The surface that the binder covers is a largely nonpolar patch of helices and loops, with a few charged side chains, on an actinomycete protein containing a mycothiol-dependent maleylpyruvate isomerase metal-binding domain. The binder is a helical miniprotein of 71 residues. All structures and changes in binding described here are computed, and none is confirmed by experiment.

Target sequence: MDGLEMATAERTDLADLLETLTPGQWEAPSLCQGWRVRDVVAHVMSFDGVSLLGMFRRAIRGRILHINQVGVDELASLTTEQLLHRLRAHLRPQGLATTFGGRLALLDVTIHHQDIRRPLGMPRQIPAERLRCVLGASLCSPELPAWRLARGIRLAPTDLDWSHGSGPELTGPAEAVLMAITGRRSAIGELAGPGQPVLAGRLGR

Starting binder sequence: MEEEEEEEENLKLLLRVLFFVFGKNLKDKGTYEKIKRIIEKIFYLSKSKERKEIALSYISWIEYIYKEENR

Co-folded model of the target and the binder:
């Protein structure tokens, strides 16, 4: 399954979750500081229709604010029903989101899907092929902290046929490894091994 | 607002725009080599250590993508 197909499947799984949420859950905090569930959804959708001129406009507006927040602000007037409808109409990524064989879209939606599920207490199993792809790509992405946070640590999740790197070993659920190396401190307590305090120290800064 | 942080964010945005134009075709060797040469030129012309590191990270990223698309 290629990156665009995986991103489509992940967006589908996200839409299925969102269909079940109460209005209060849509307004609940996510793992992204300052973003509610609805704001995370708006972010996931923010690049699909963006033209090259739209990217420059966002850069001008985002001079003081982070570029991701500019995309969220542009969709802030939509209702949660409109956000869900938009996601279901764009399950296959389009525009900017197709870049790198869909891996940018896949990384973004997979990590942010977990930013929603974790605070709501709604765990899931991420398909192994998708999780291996997301872990591998996240460690190479210049947009994510994973390559810095995981430097000199051997990643050896307990529930995935995958490993990466060398040094003090970090073990535990593969989803928790992903969330920790992408900066989500709340996942560190699920991990173990001599690499755990190294990563925890990096996350505490 | 920190000027160094803004310059780094502007470089990242510029590289994202470049990859919007060319990133769909990174499986093609000619496209990959063309983009790589552009980023290498950005690296060579960059005056700050931080901008050089950003350029290198994008070179590593496109190499990863190229390899994955051609496996």
């Amino acid at each position: 399954m290629d990156g665009l197909e995986m991103a489509t499947a992940e967006r589908t799984d996200l839409a299925d979750l969102l269909e079940t949420l109460t209005p209060g859950q849509w307004e609940a905090p996510s793992l992204c500081q300052g973003w509610r569930v609805r704001d995370v959804v708006a972010h996931v959708m923010s690049f699909d229709g963006v033209s090259l001129l739209g990217m420059f406009r966002r850069a001008i507006r985002g001079r003081i604010l982070h570029i991701n927040q500019v995309g969220v602000d542009e969709l802030a007037s939509l209702t949660t029903e409109q956000l869900l409808h938009r996601l279901r109409a764009h399950l296959r990524p389009q525009g900017l989101a197709t870049t790198f064989g869909g891996r940018l879209a896949l990384l973004d939606v997979t990590i942010h899907h977990q930013d929603i599920r974790r605070p709501l207490g709604m765990p899931r199993q991420i398909p192994a092929e998708r999780l291996r792809c997301v872990l591998g790509a996240s460690l190479c992405s210049p947009e994510l902290p994973a390559w810095r946070l995981a430097r000199g640590i051997r990643l050896a999740p307990t529930d995935l046929d995958w490993s990466h790197g060398s040094g003090p070993e970090l073990t535990g659920p593969a989803e928790a490894v992903l969330m920790a190396i992408t900066g989500r401190r709340s996942a560190i307590g699920e991990l173990a091994g001599p690499g755990q305090p190294v990563l925890a120290g990096r996350l505490g800064r | 607002m920190e000027e160094e942080e803004e310059e780094e964010e502007n470089l990242k945005l510029l590289l994202r725009v470049l990859f919007f134009v060319f990133g769909k075709n990174l499986k093609d060797k000619g496209t990959y080599e063309k983009i790589k040469r552009i980023i290498e030129k950005i690296f060579y012309l960059s005056k700050s250590k931080e901008r050089k590191e950003i350029a290198l990270s994008y070179i590593s990223w496109i190499e990863y993508i190229y390899k994955e698309e051609n496996r």

Each mutant is made from, and compared with, the best design so far, called the reference. Edits always refer to binder residues, and the starting binder is the first reference.

Predicted affinity with Phe20Thr declines from the reference. Phe20, in helix 1, packs against target Leu52 and Leu96, whereas the mutant has no reliable docked structure. Threonine is probably too small and polar to fill this hydrophobic site.

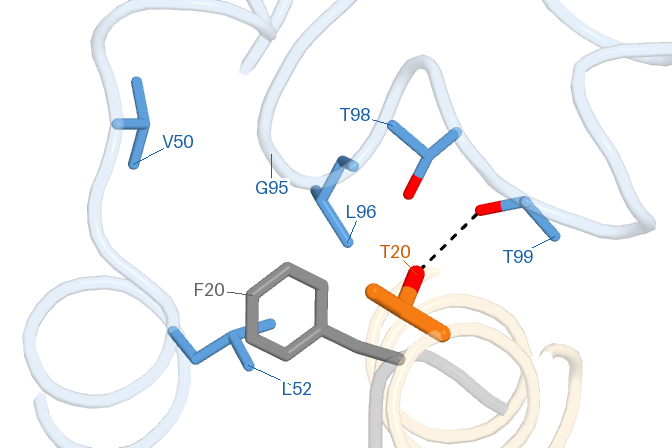
Phe20Thr near target Leu52, Leu96 and Thr99, with the old side chain gray, the new one orange and target residues blue. Throughout, dashed lines are the polar contacts of just the one model drawn; only those that persist from model to model count as bonds in the text.

In the Val17Met mutant, modelled recognition of the target is about equal to that of the reference. Both side chains reach from helix 1 to target Leu52 and Met55, so the longer methionine finds no new partner. Val17 stays.

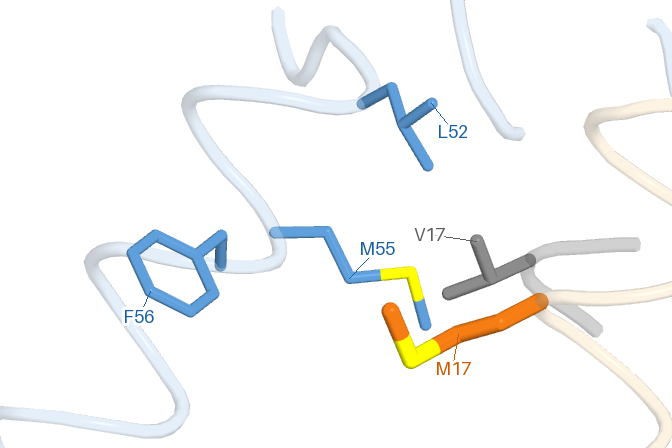
Val17Met beside target Leu52, Met55 and Phe56.

As for Phe19Lys + Glu69Ile, the binder is predicted to bind far worse. In the reference, Phe19 of helix 1 lies against target Phe100, and Glu69 of helix 3 forms a salt bridge with target Arg103. The mutant cannot be placed with confidence, and the two edits cannot be judged separately.

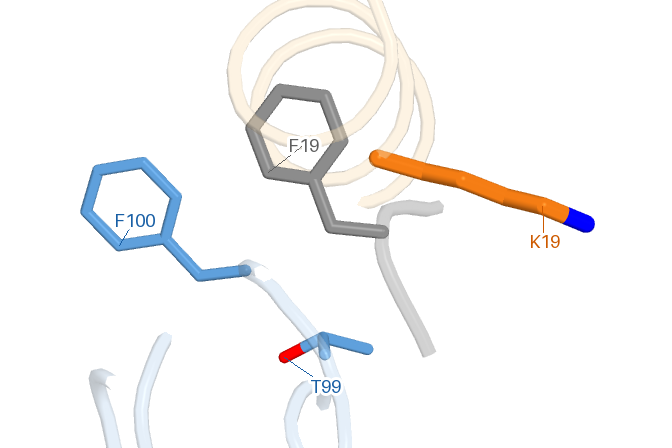
Phe19Lys beside target Thr99 and Phe100.

Computed affinity with Leu26Met shows no real departure from the reference. Loop residue Leu26 rests on target Phe100, while methionine holds no lasting contact. Binder Phe20 gains packing with target Thr99, which may offset the loss. Leu26 stays.

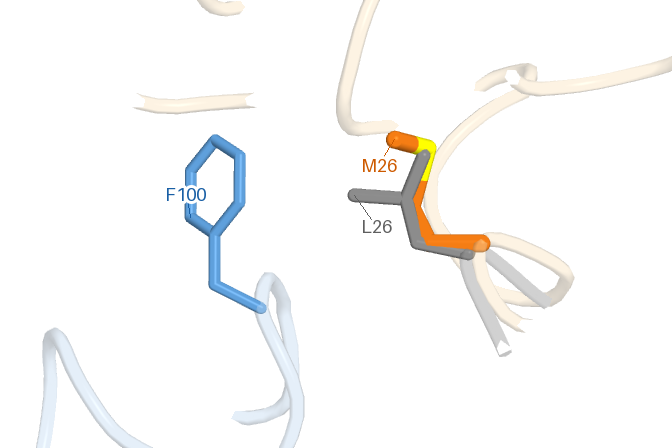
Leu26Met beside target Phe100.

In the Tyr64Lys + Glu68Leu mutant, predicted recognition is far poorer. Tyr64, in helix 3, covers target Gly136, Ala137 and Cys140 and hydrogen-bonds to the Ala137 backbone, while Glu68 only grazes target Arg103. No dependable complex emerges for the mutant. Losing a flat ring over these small residues is a plausible cause, although neither edit is tested alone.

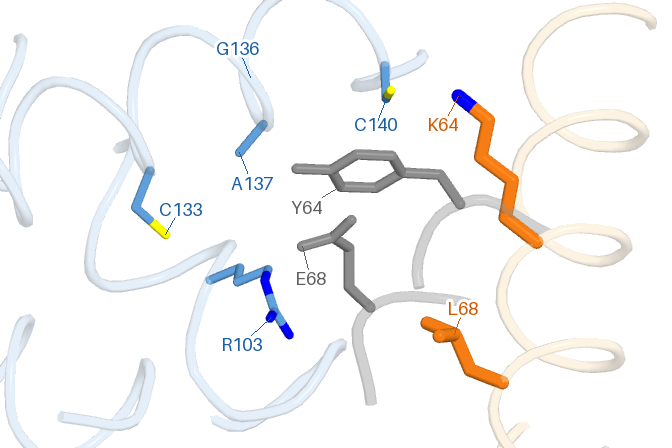
Tyr64Lys + Glu68Leu with target Arg103, Gly136, Ala137 and Cys140.

As for Glu6Ile, the binder is expected to bind about as well as before. Glu6, early in helix 1, brushes target Arg63, whereas isoleucine packs on target Leu65. Binder Phe20 also picks up target Thr99. These additions bring no clear benefit, and Glu6 stays.

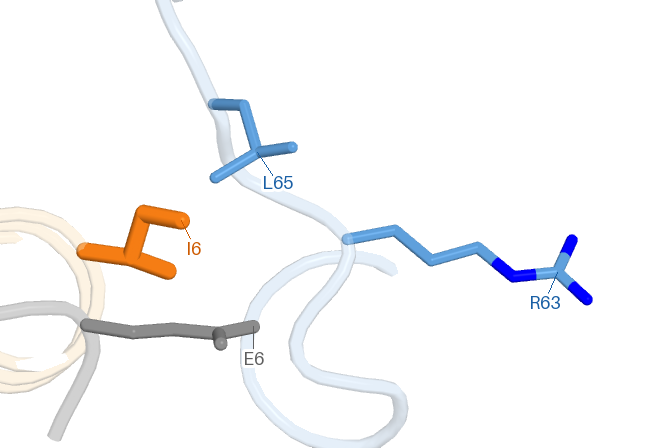
Glu6Ile near target Arg63 and Leu65.

Predicted affinity with Tyr64Ile + Ile65Ala falls far below the reference. The pair removes the ring and hydroxyl that engage target Ala137 and shortens the neighboring side chain, which packs on target Phe100 and Arg103. The mutant's placement is uncertain. Helix 3 probably loses too much packing surface, but the share of each edit is unknown.

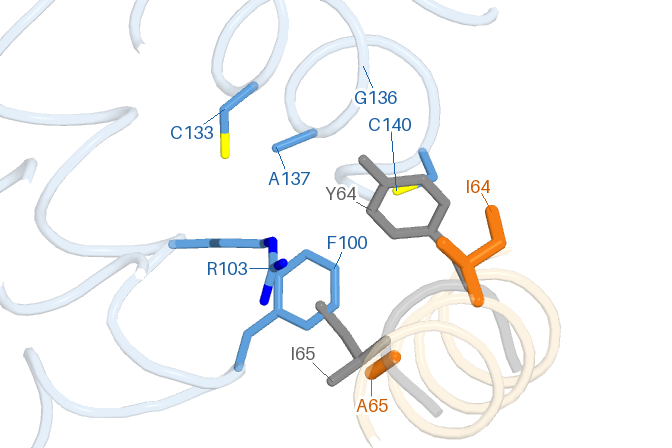
Tyr64Ile + Ile65Ala with target Phe100, Arg103, Ala137 and Cys140.

In the Lys24His mutant, computed recognition is essentially unchanged. Lys24, in the loop after helix 1, has only a glancing contact with target Thr98, and histidine has no stable partner. There appears to be little to lose here, and the edit is not kept.

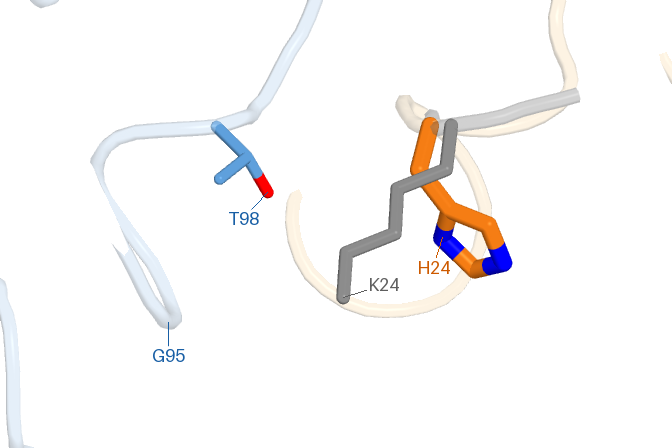
Lys24His near target Gly95 and Thr98.

As for Phe19Asn, the binder is predicted to bind better. Asparagine still packs on target Phe100. Binder Phe20 now also reaches target Met55 and Thr99, and binder Gly23 forms a backbone-to-backbone hydrogen bond with Phe100. The smaller side chain may let the end of helix 1 settle closer to this target loop. The mutant becomes the reference.

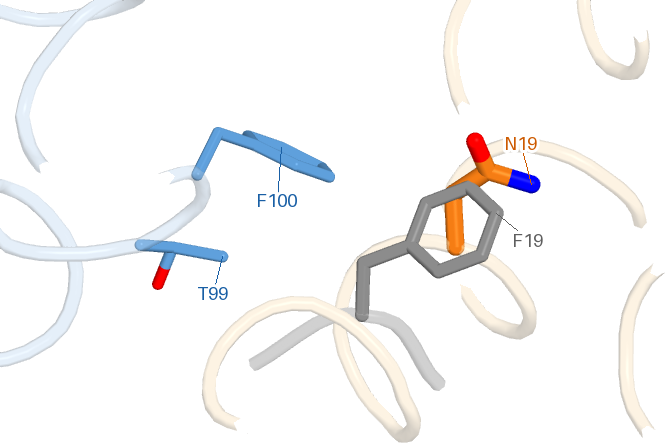
Phe19Asn beside target Thr99 and Phe100.

Modelled affinity with Leu13Ile + Lys24Arg improves over the reference. In helix 1, Leu13 by now only skims target Ala59, and isoleucine packs against it. Position 24 moves the other way, from packing on target Thr99 to a marginal contact. Closer nonpolar packing at position 13 could explain the gain, but neither edit is isolated. Both are carried forward.

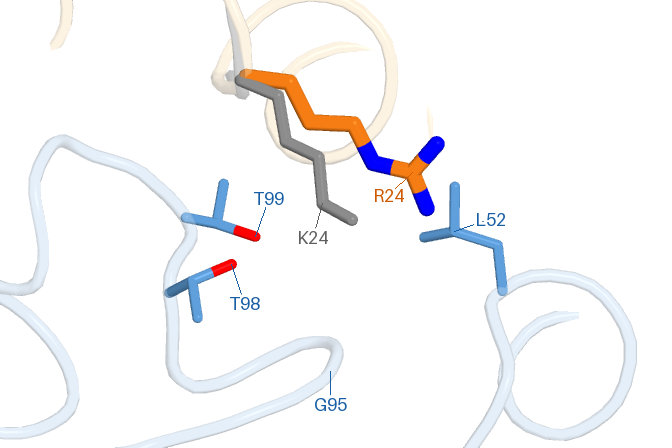
Lys24Arg near target Gly95, Thr98 and Thr99.

In the Asn19His mutant, predicted recognition is poorer. Histidine keeps the contact with target Phe100, but the backbone hydrogen bond from binder Gly23 disappears. That bond is also absent with phenylalanine at position 19, suggesting that a ring here hinders the close approach of the two backbones. Asn19 stays.

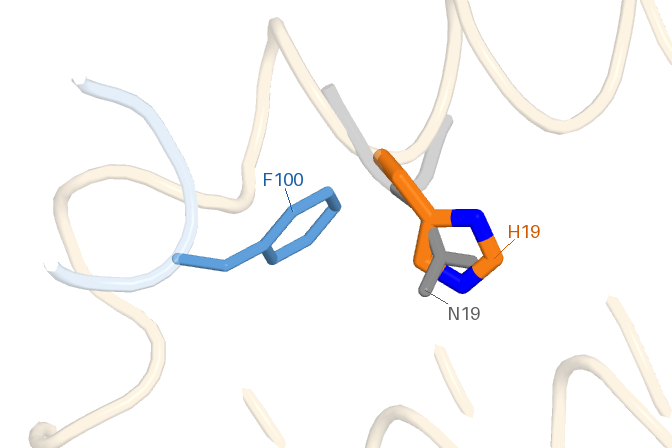
Asn19His beside target Phe100.

As for Ser60Arg, the binder is computed to bind better. Ser60, in helix 3, scarcely reaches target Cys140. Arginine packs on both Cys140 and Trp147, while binder Ser57 gives up its contact with Trp147. A long side chain ending in a flat cationic group suits a tryptophan ring, which may account for the gain. This mutant is the new reference.

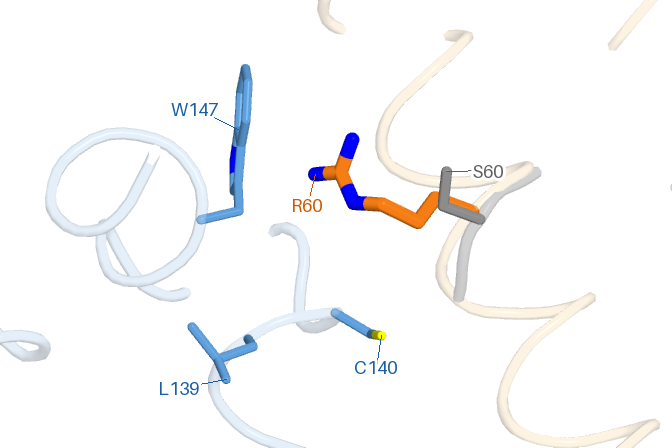
Ser60Arg with target Leu139, Cys140 and Trp147.

Predicted affinity with Leu26Val declines sharply. Valine fails to hold target Phe100, and the binder shifts on the target. Binder Leu18 comes against Phe100, Asn19 leaves it, and Arg16 loses its packing and salt bridge with target Glu143. Methionine also lost the Phe100 contact, without penalty in an earlier reference, so the wider rearrangement is the likelier cause. Leu26 is retained.

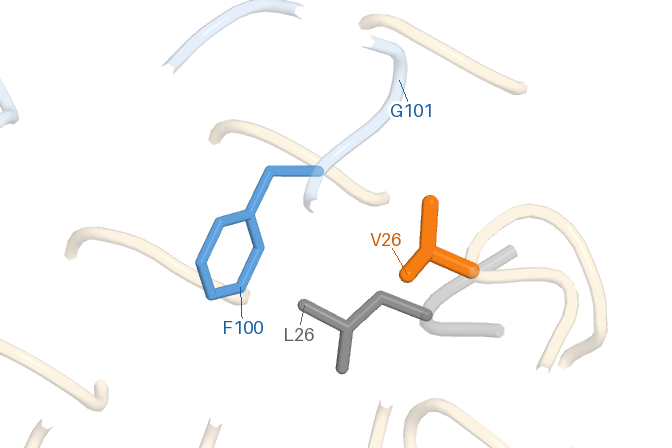
Leu26Val near target Phe100 and Gly101.

In the Glu69Asn mutant, modelled recognition is far poorer. The salt bridge with target Arg103 dwindles to a faint contact. Binder Phe20 and Gly23 also lose their interactions with target Phe100, and binder Arg24 loses a hydrogen bond to the backbone of target Gly95. With nothing replacing the charge pair, the grip on this whole loop appears to loosen. The edit is discarded.

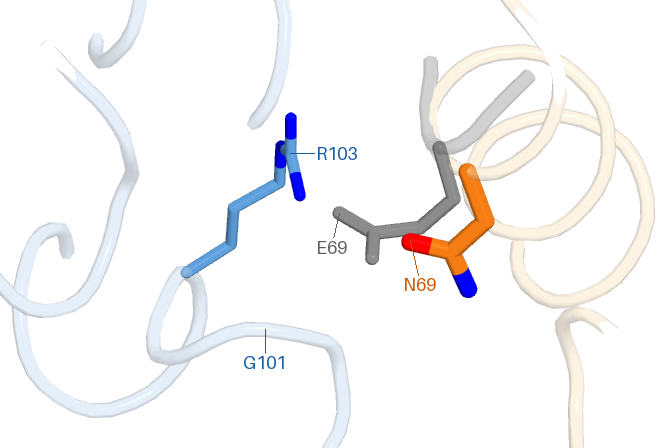
Glu69Asn near target Gly101 and Arg103.

As for Glu69Leu, the binder is predicted to bind better. Leucine also gives up the salt bridge and only lightly touches target Phe100, Gly101 and Arg103, but binder Glu68 now pairs with Arg103. This handover, not seen with asparagine, may explain the opposite outcomes. Leucine's stronger preference for helices could also help. The mutant becomes the reference.

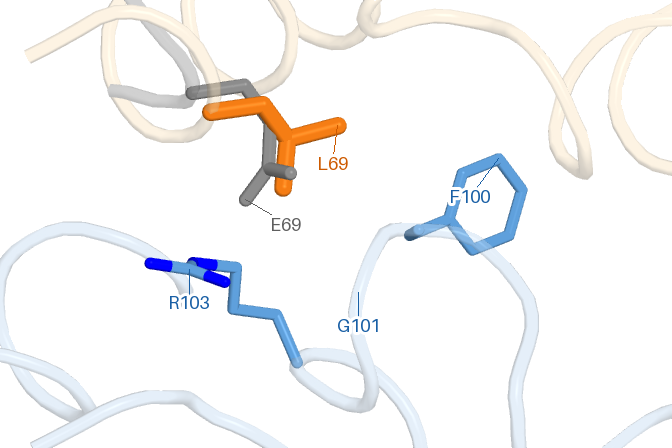
Glu69Leu near target Phe100, Gly101 and Arg103.

Computed affinity with Ile65Met is about level with the reference. Methionine packs on target Phe100 and Arg103, as isoleucine does. Binder Val21, Trp61 and Leu69 gain packing with target Leu52, Leu104 and Phe100, respectively, but the Glu68 salt bridge and the packing of Arg16 on target Glu143 are lost. The changes seem to cancel, and Ile65 stays.

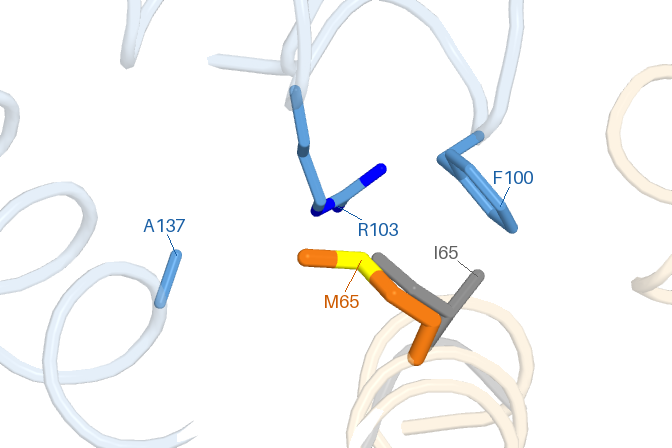
Ile65Met with target Phe100, Arg103 and Ala137.

The best design overall carries Leu13Ile + Phe19Asn + Lys24Arg + Ser60Arg + Glu69Leu. It is predicted to bind far better than the starting binder, and its interface is modelled with confidence.

Final binder sequence: MEEEEEEEENLKILLRVLNFVFGRNLKDKGTYEKIKRIIEKIFYLSKSKERKEIALSYIRWIEYIYKELNR

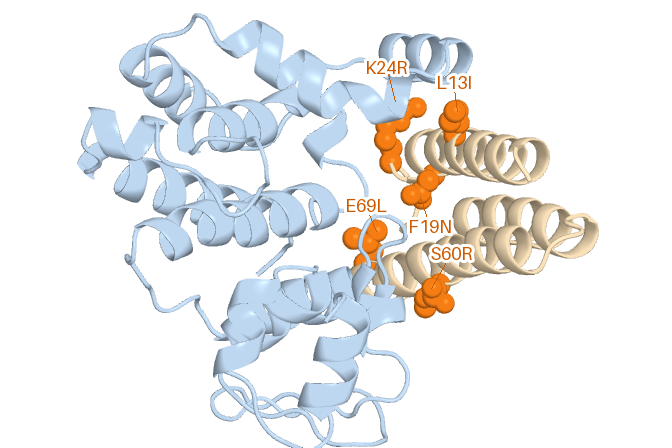
The final complex, with the target pale blue, the binder pale orange and side chains that differ from the start shown as orange spheres.

For this target, the predictions favor a binder that surrounds target Phe100. On the helix 1 side, this means a large hydrophobic residue like Phe20, which also reaches target Met55, Leu96, Thr99 and Leu104. It also means a compact residue like Asn19, compatible with the Gly23 backbone hydrogen bond, and leucine at loop position 26. On helix 3, Ile65 packs on target Phe100 and Arg103, and methionine serves about as well.

The best models also lay aromatic rings across the target stretch from Gly136 to Glu143. These are Tyr58 and Trp61, which are never varied, and Tyr64, which is changed only alongside other edits. Arginine is favored at position 60, against target Trp147. Binder Arg16 pairs with target Glu143, and target Arg103 appears best served by an acidic partner, here Glu68 with leucine beside it at position 69.

The predictions argue against threonine at position 20, a ring at 19, valine at 26, asparagine at 69, and the paired edits that remove Tyr64 or combine Lys19 with Ile69. The single edits tried at positions 6, 17 and 24 make little predicted difference.